Q: What is the target?

A: It is the IIA component of the cellobiose-specific phosphotransferase system (PTS) from Malacoplasma iowae.

Q: The target's sequence is: MSFTYEKLAEVAFQIITFTGEAKSFAMLAIYAAKDKKFEEAKENIKKANENINKASEQHFDLIQKEASGETINVPLILMHAEDQLLSTQTLILMAEEMIDLHKKLAEK

The starting design, a minibinder of 78 residues, is: DPDRRLNPRERRILADLERLFPIFRRVMERRYGEGALSDDEILDRFMPVLRDFYGSLSHPQAQRLKRALRDWVRRQAQ

Predicted complex (target, then binder):
């Protein structure tokens, strides 16, 4: 069985909403670090990663279906969702570096 | 009113939004529970997603599309 456009769009929206929340938590972590609230920054990074994990779970069924030999015709909204997931993972990595930088600045 | 009419490109986008919105509503209802969000609240979350997806919608274009989609959604709910 192949996925319908509607099912793939549903997966895309699940990814987009979880990554949107992850992106927000990553930005809140940076703002907290700027205010020297480093435990709050750490907690926000944790929440960002939890949302990324939920976004990644939405892919599992698609990966299993493709691995079983089914062809998946990827709609552009799902491609957009993948771009958002990757961009947000990069943002989280950069947020962690910004937190470390602010910690070092605060030691001076 | 020319300021409220959709041009041909915006009409094609609206058709896509009409197809996508019920899917987005189902995702929101599954995540938050049926009835937890009004259609207007779901629409408010939907439009930023679609603005990102289309990439080049100006603020006035997004507002015209939102109004048109809201009207469509209300007609479906009667």
């Amino acid at each position: 069985m192949s996925f319908t456009y509607e099912k793939l769009a549903e997966v895309a929206f699940q990814i987009i909403t979880f990554t949107g929340e992850a992106k927000s938590f990553a930005m809140l972590a940076i703002y907290a670090a700027k205010d020297k609230k480093f435990e709050e920054a750490k907690e926000n990074i944790k929440k960002a990663n939890e949302n990324i994990n939920k976004a990644s779970e939405q892919h599992f069924d698609l990966i299993q279906k493709e691995a079983s030999g089914e062809t998946i015709n990827v709609p552009l909204i799902l491609m957009h969702a993948e771009d958002q997931l990757l961009s947000t993972q990069t943002l989280i990595l950069m947020a962690e570096e910004m937190i470390d930088l602010h910690k070092k600045l605060a030691e001076k | 009113d020319p300021d409220r009419r959709l041009n041909p490109r915006e009409r094609r986008i609206l058709a896509d939004l009409e197809r996508l919105f019920p899917i987005f509503r189902r995702v929101m209802e599954r995540r938050y529970g049926e009835g937890a969000l009004s259609d207007d609240e779901i629409l408010d979350r939907f439009m930023p997603v679609l603005r990102d997806f289309y990439g080049s919608l100006s603020h006035p274009q997004a507002q015209r599309l939102k109004r048109a989609l809201r009207d469509w959604v209300r007609r479906q709910a009667q």

Where do they meet?

A: On a helical surface of the target. One stretch presents Tyr5, Ala9, Phe13, Ile16 and Phe18 among the polar Gln14 and Thr17 and the acidic Glu6, Glu10 and Glu21. Another contributes Leu76, Ile77, His80 and Gln84. The binder faces them with its first two helices. Every structure and every effect on binding described here comes from calculation rather than measurement.

Q: Each trial builds on the best design so far, the parent. What comes of R19I, M28Q and R30V in the binder's first helix?

A: Together they are predicted to be deleterious. Arg19 rests against the target's Tyr5, which Ile19 only grazes, and Val30 cannot replace the salt bridge from Arg30 to target Glu10. Gln28 hydrogen-bonds to target Thr17, where methionine simply packed, while binder Arg31 loses its own bond to that threonine. The lost packing and charge pairing are plausible costs, but the mutations cannot be separated.

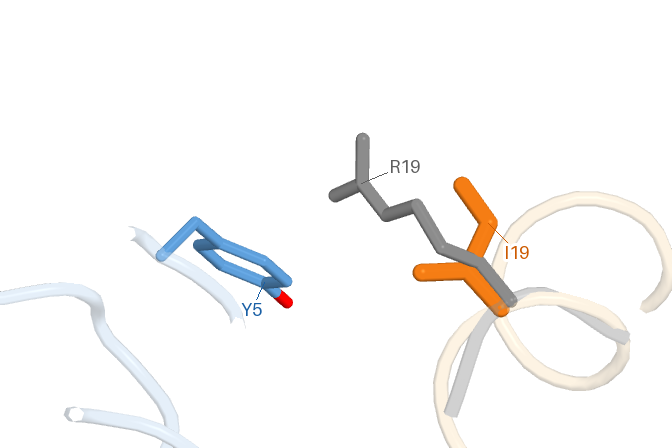
R19I beside the target's Tyr5, with the old side chain in gray, the new one in orange and target residues in blue. Each close-up shows one of several predicted models, with close polar atoms joined by dashes; the text goes by what most predictions agree on, which may be fewer bonds.

Q: What about F24Y in the first helix with F46P in the second?

A: That pair is predicted to be strongly deleterious. In the parent, both phenylalanines lie against target Phe13, and Phe24 also reaches target Thr17. The mutant cannot be placed reliably, so its contacts are unknown. Proline may disrupt the helix, and tyrosine may bring a hydroxyl into greasy surroundings.

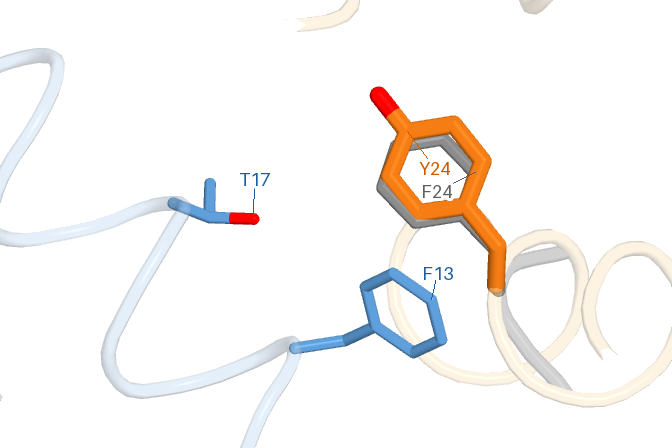
F24Y with the target's Phe13 and Thr17.

Q: And R31E with F53W?

A: The prediction is strongly deleterious. At binder position 31, glutamate still touches target Phe18 but loses arginine's hydrogen bond to Thr17 and salt bridge to Glu21, and it may be repelled by that acid. In the second helix, Trp53 meets the same target residues as Phe53, namely Leu76, Ile77 and His80, though its larger ring could fit less well. Either mutation could be responsible.

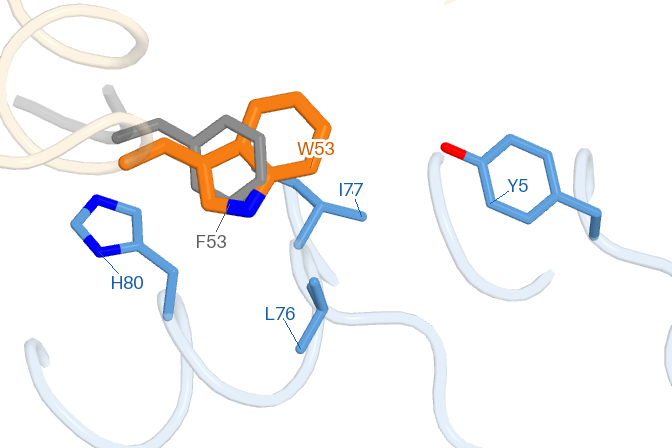
F53W with the target's Tyr5, Leu76, Ile77 and His80.

Q: How does R19E fare alone?

A: It is predicted to be neutral, so the starting design remains the parent. Glu19 hardly reaches target Tyr5, where arginine packed. Elsewhere, binder Arg26 gains a salt bridge to target Glu6, and binder Tyr32 loses its hydrogen bond to target Glu21. These shifts may cancel, or the packing at position 19 may count for little.

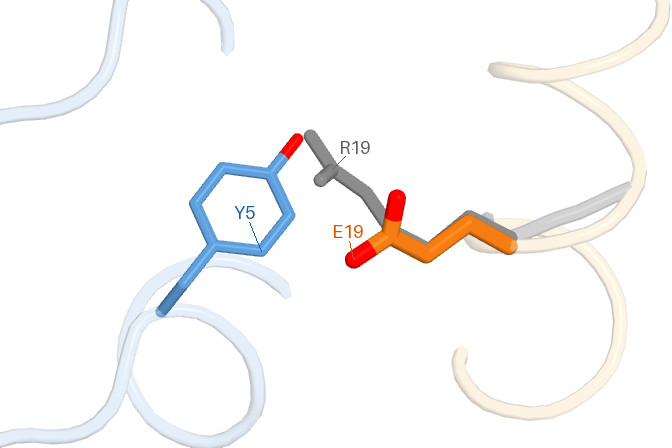
R19E next to the target's Tyr5.

Q: What does V27I do?

A: This mutation is predicted to be deleterious. Val27, in the first helix, sits against the target's Glu10, Phe13 and Gln14. Isoleucine keeps the glutamate and glutamine contacts but loses the aromatic ring. That a larger side chain touches less suggests the extra carbon does not fit the space.

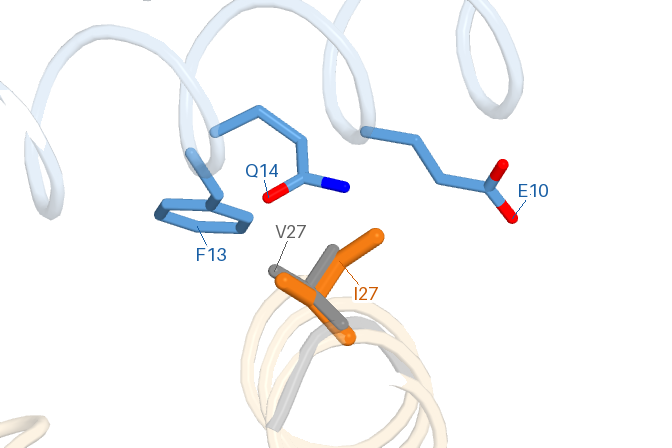
V27I among the target's Glu10, Phe13 and Gln14.

Q: How about R31M with F53L?

A: The combination is predicted to be strongly deleterious. Met31 lies against target Thr17 and Phe18 without arginine's polar bonds. Leu53 still touches target Ile77 and His80 but no longer Leu76. Binder Arg19 also comes away from target Tyr5, and binder Phe24 from target Thr17. Leucine may be too small for the patch that phenylalanine covers, although this trial does not isolate it.

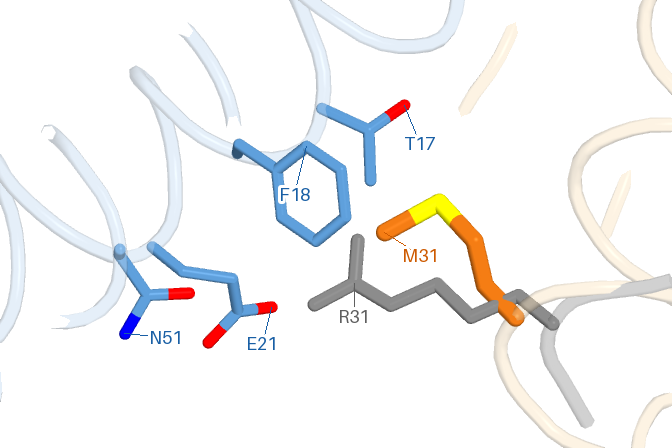
R31M with the target's Thr17, Phe18, Glu21 and Asn51.

Q: What happens with M28Q and R30K?

A: They are predicted to be beneficial, and this design becomes the parent. Lys30 preserves arginine's salt bridge to target Glu10, while Gln28 replaces methionine's packing with a hydrogen bond to target Thr17. Binder Tyr32 settles against that threonine, as binder Phe24 loses its contact with it and Arg31 its hydrogen bond. Binder Val49 also leaves target Phe13.

The same rearrangement appears in the first trial, which shares M28Q. The difference therefore lies at positions 19 and 30, and since R19E is neutral, keeping a positive charge at 30 is the likelier explanation. Which of the present mutations supplies the gain is unresolved.

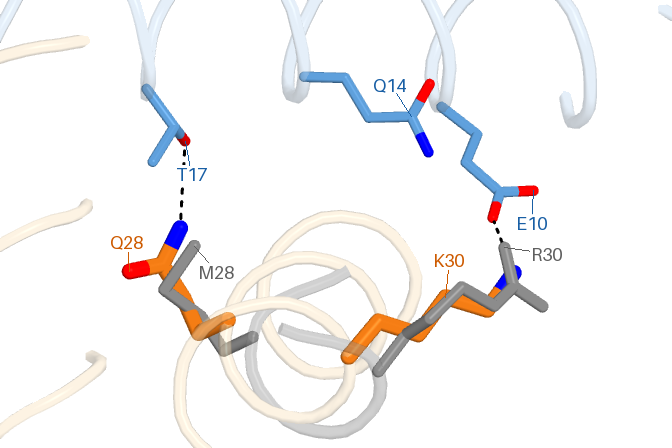
R30K and M28Q with the target's Glu10, Gln14 and Thr17.

Q: What does V27I do in this new parent?

A: Here it is predicted to be strongly deleterious. Isoleucine touches target Glu10, Phe13 and Gln14 just as valine does, so the contacts do not explain the drop. Still, losing in both backgrounds suggests a close fit that suits the smaller side chain.

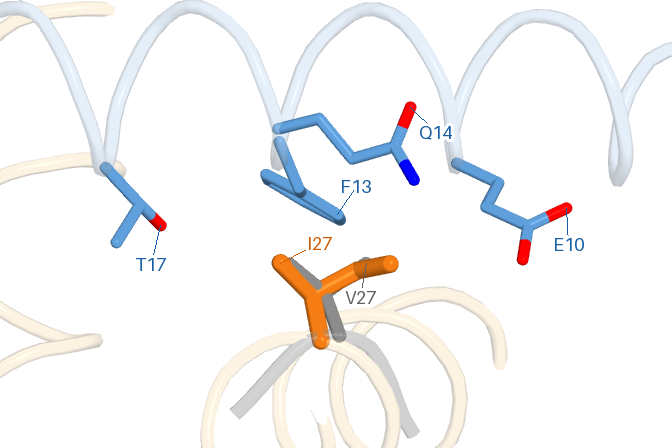
V27I with the target's Glu10, Phe13, Gln14 and Thr17.

Q: And D71L, in the binder's third helix?

A: A neutral effect is predicted, and the mutation is not kept. Neither aspartate nor leucine makes lasting contact with the target, so the added hydrophobic surface presumably has nothing there to engage.

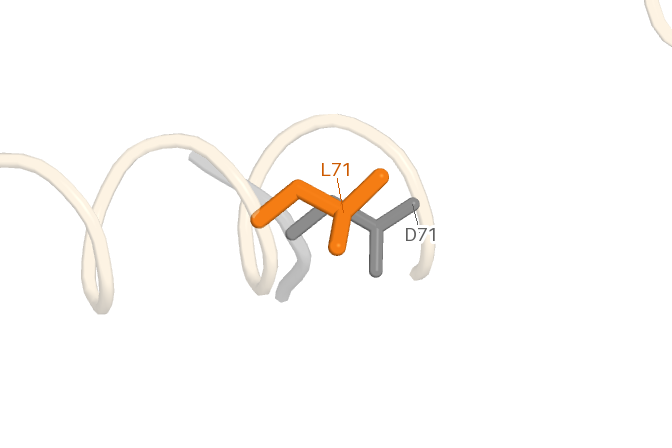
D71L, with no target residue near enough to be drawn.

Q: What about I23N with R31Y?

A: These are predicted to be strongly deleterious. The parent's Ile23, in the first helix, nestles among target Glu6, Ala9, Glu10 and Phe13, while its Arg31 touches target Phe18 and pairs with Glu21. No dependable arrangement emerges for the mutant complex. Putting polar asparagine in such an enclosed position is a plausible cause, but the bulky tyrosine may contribute.

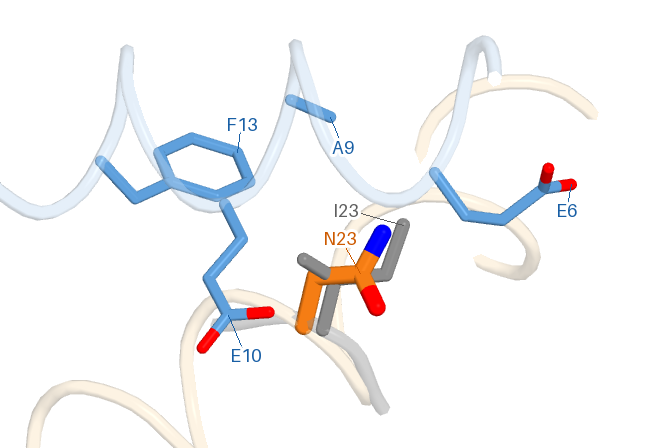
I23N with the target's Glu6, Ala9, Glu10 and Phe13.

Q: And R31V by itself?

A: R31V is predicted to be beneficial and is carried forward. Valine gives up the salt bridge to target Glu21, keeps the contact with Phe18 and adds packing against Thr17. A compact nonpolar group seems to suit that ring and the threonine's methyl group. The salt bridge is evidently dispensable in this parent, which shifts suspicion for the earlier paired losses toward binder positions 23 and 53, without clearing the other replacements at 31.

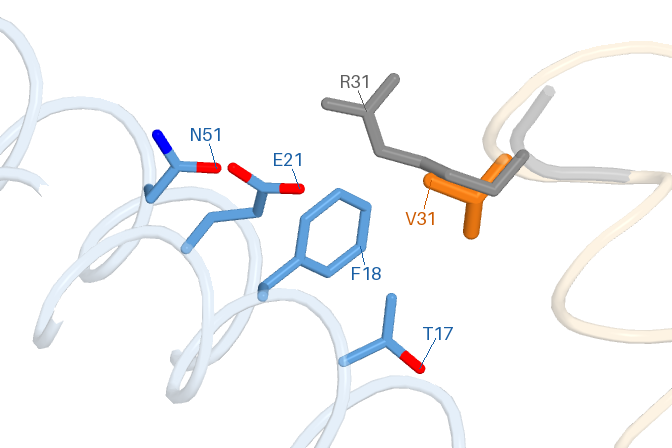
R31V with the target's Thr17, Phe18, Glu21 and Asn51.

Q: What comes of L37F, P48V and L50M?

A: The set is predicted to be beneficial, and all three enter the parent. In the second helix, Leu50 only brushes target Phe13, whereas the longer, flexible Met50 packs against it. Binder Phe46 also regains a contact with that ring seen in the starting design. Position 37, in a loop, and position 48, in the second helix, have no persistent target contact before or after. Better enclosure of the target's ring is a reasonable inference, though removing a proline could also steady the helix.

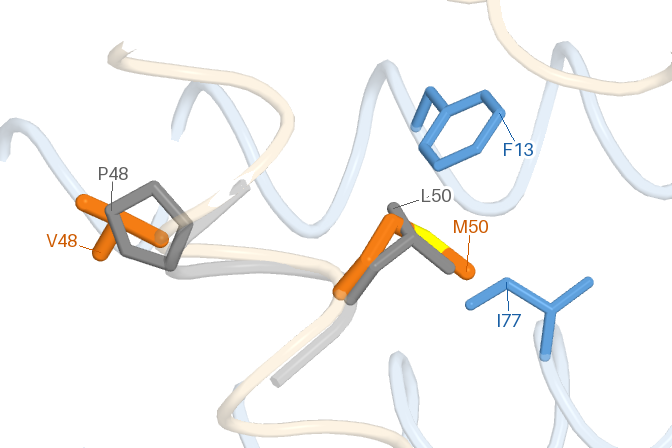
L50M and P48V with the target's Phe13 and Ile77.

Q: How do F24L, Q28A and F53N fare?

A: They are predicted to be strongly deleterious. In the parent, Phe24 touches target Phe13, Gln28 hydrogen-bonds to target Thr17, and Phe53 covers target Leu76, Ile77 and His80. The mutant's position is too uncertain to assign contacts. All the replacements are smaller, alanine has no hydrogen-bonding side chain, and asparagine is a poor match for a largely nonpolar patch, so both helices may lose their hold.

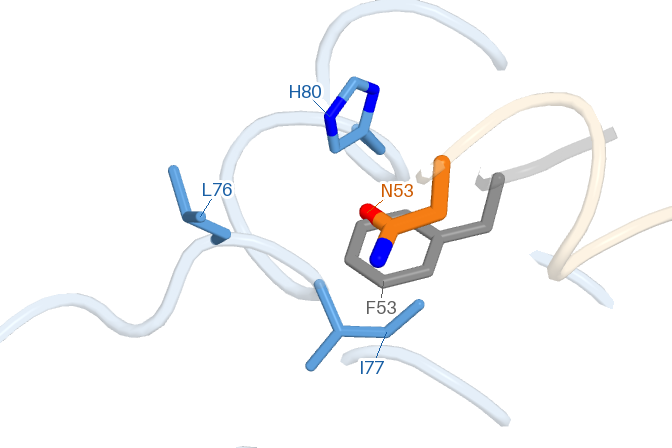
F53N with the target's Leu76, Ile77 and His80.

Q: What does P60G do?

A: It is predicted to be neutral, leaving the parent as it is. This position in the binder's third helix does not engage the target with either residue, and any flexibility that glycine adds appears to matter little.

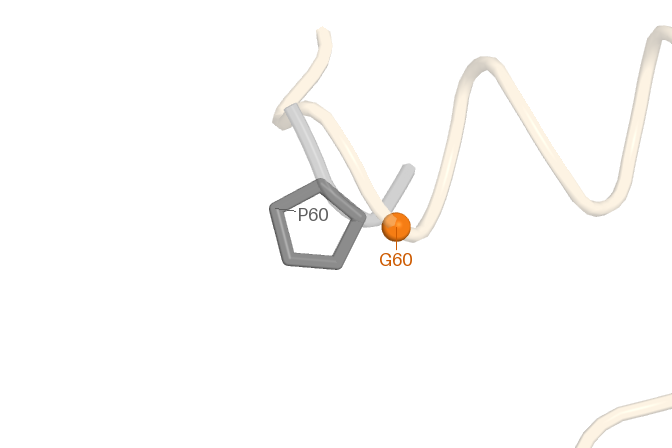
P60G, with no target residue close enough to show.

Q: And L14F, E18Q and R51V?

A: The predicted effect is neutral, and they are not retained. Binder positions 14 and 18 in the first helix and 51 in the second form no stable target contacts in either version. Binder Phe46 loses its contact with target Phe13, at no evident net cost.

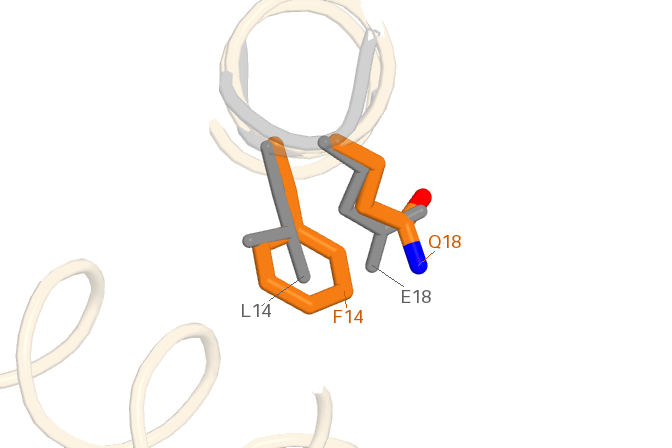
L14F and E18Q, with no target residue within drawing distance.

Q: What about N7S?

A: That too is predicted to be neutral, so the parent stands. The residue lies in a binder loop, where neither asparagine nor serine holds a contact with the target.

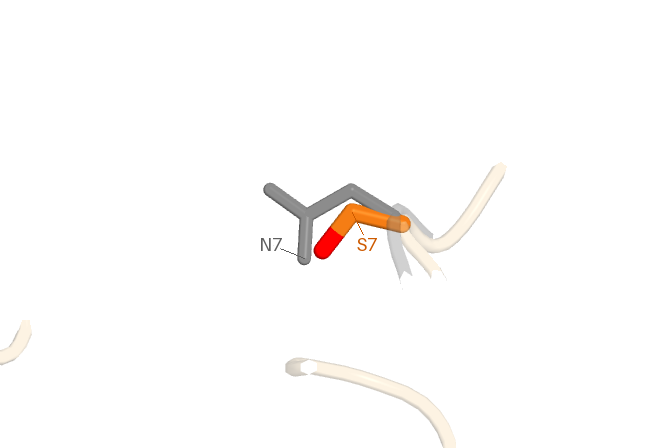
N7S, with no target residue nearby to display.

Q: Which design is best overall?

A: The one carrying M28Q, R30K, R31V, L37F, P48V and L50M. It is predicted to bind far better than the starting design, and its interface is modelled with confidence.

Its sequence is: DPDRRLNPRERRILADLERLFPIFRRVQEKVYGEGAFSDDEILDRFMVVMRDFYGSLSHPQAQRLKRALRDWVRRQAQ

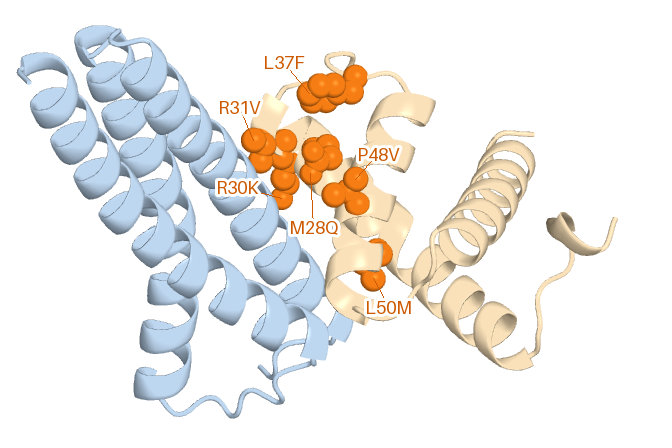
The whole final complex, with the target in pale blue, the binder in pale orange and the side chains that differ from the start as orange spheres.

Q: What does this target want from a binder?

A: The predictions favor a closely fitted hydrophobic surface around target Phe13, supplied by binder Leu20, Ile23, Phe24, Val27, Phe46 and Met50. Single mutations give the clearest preferences: valine over isoleucine at binder position 27, and valine over arginine at 31, facing target Thr17 and Phe18. Phenylalanine appears favored at binder position 53, against target Leu76, Ile77 and His80, though it is only ever replaced alongside other residues.

Around that core, the predictions favor matching polar groups: a positive side chain at binder position 30 for target Glu10, and a hydrogen-bonding one such as Gln28 for target Thr17. In the final model, binder Tyr32 also hydrogen-bonds to target Glu21, and binder Asp52 to target His80 and Gln84, but neither is varied. Binder Arg19 pairs with target Glu6, although that position tolerates a charge reversal in the starting design.

The predictions argue against extra bulk at binder position 27 and, less directly, against losing the charge at 30, placing polar residues at 23 or 53, and replacing the phenylalanines that face the target, including with a helix-breaking proline. Mutations made solely away from the interface bring no predicted gain.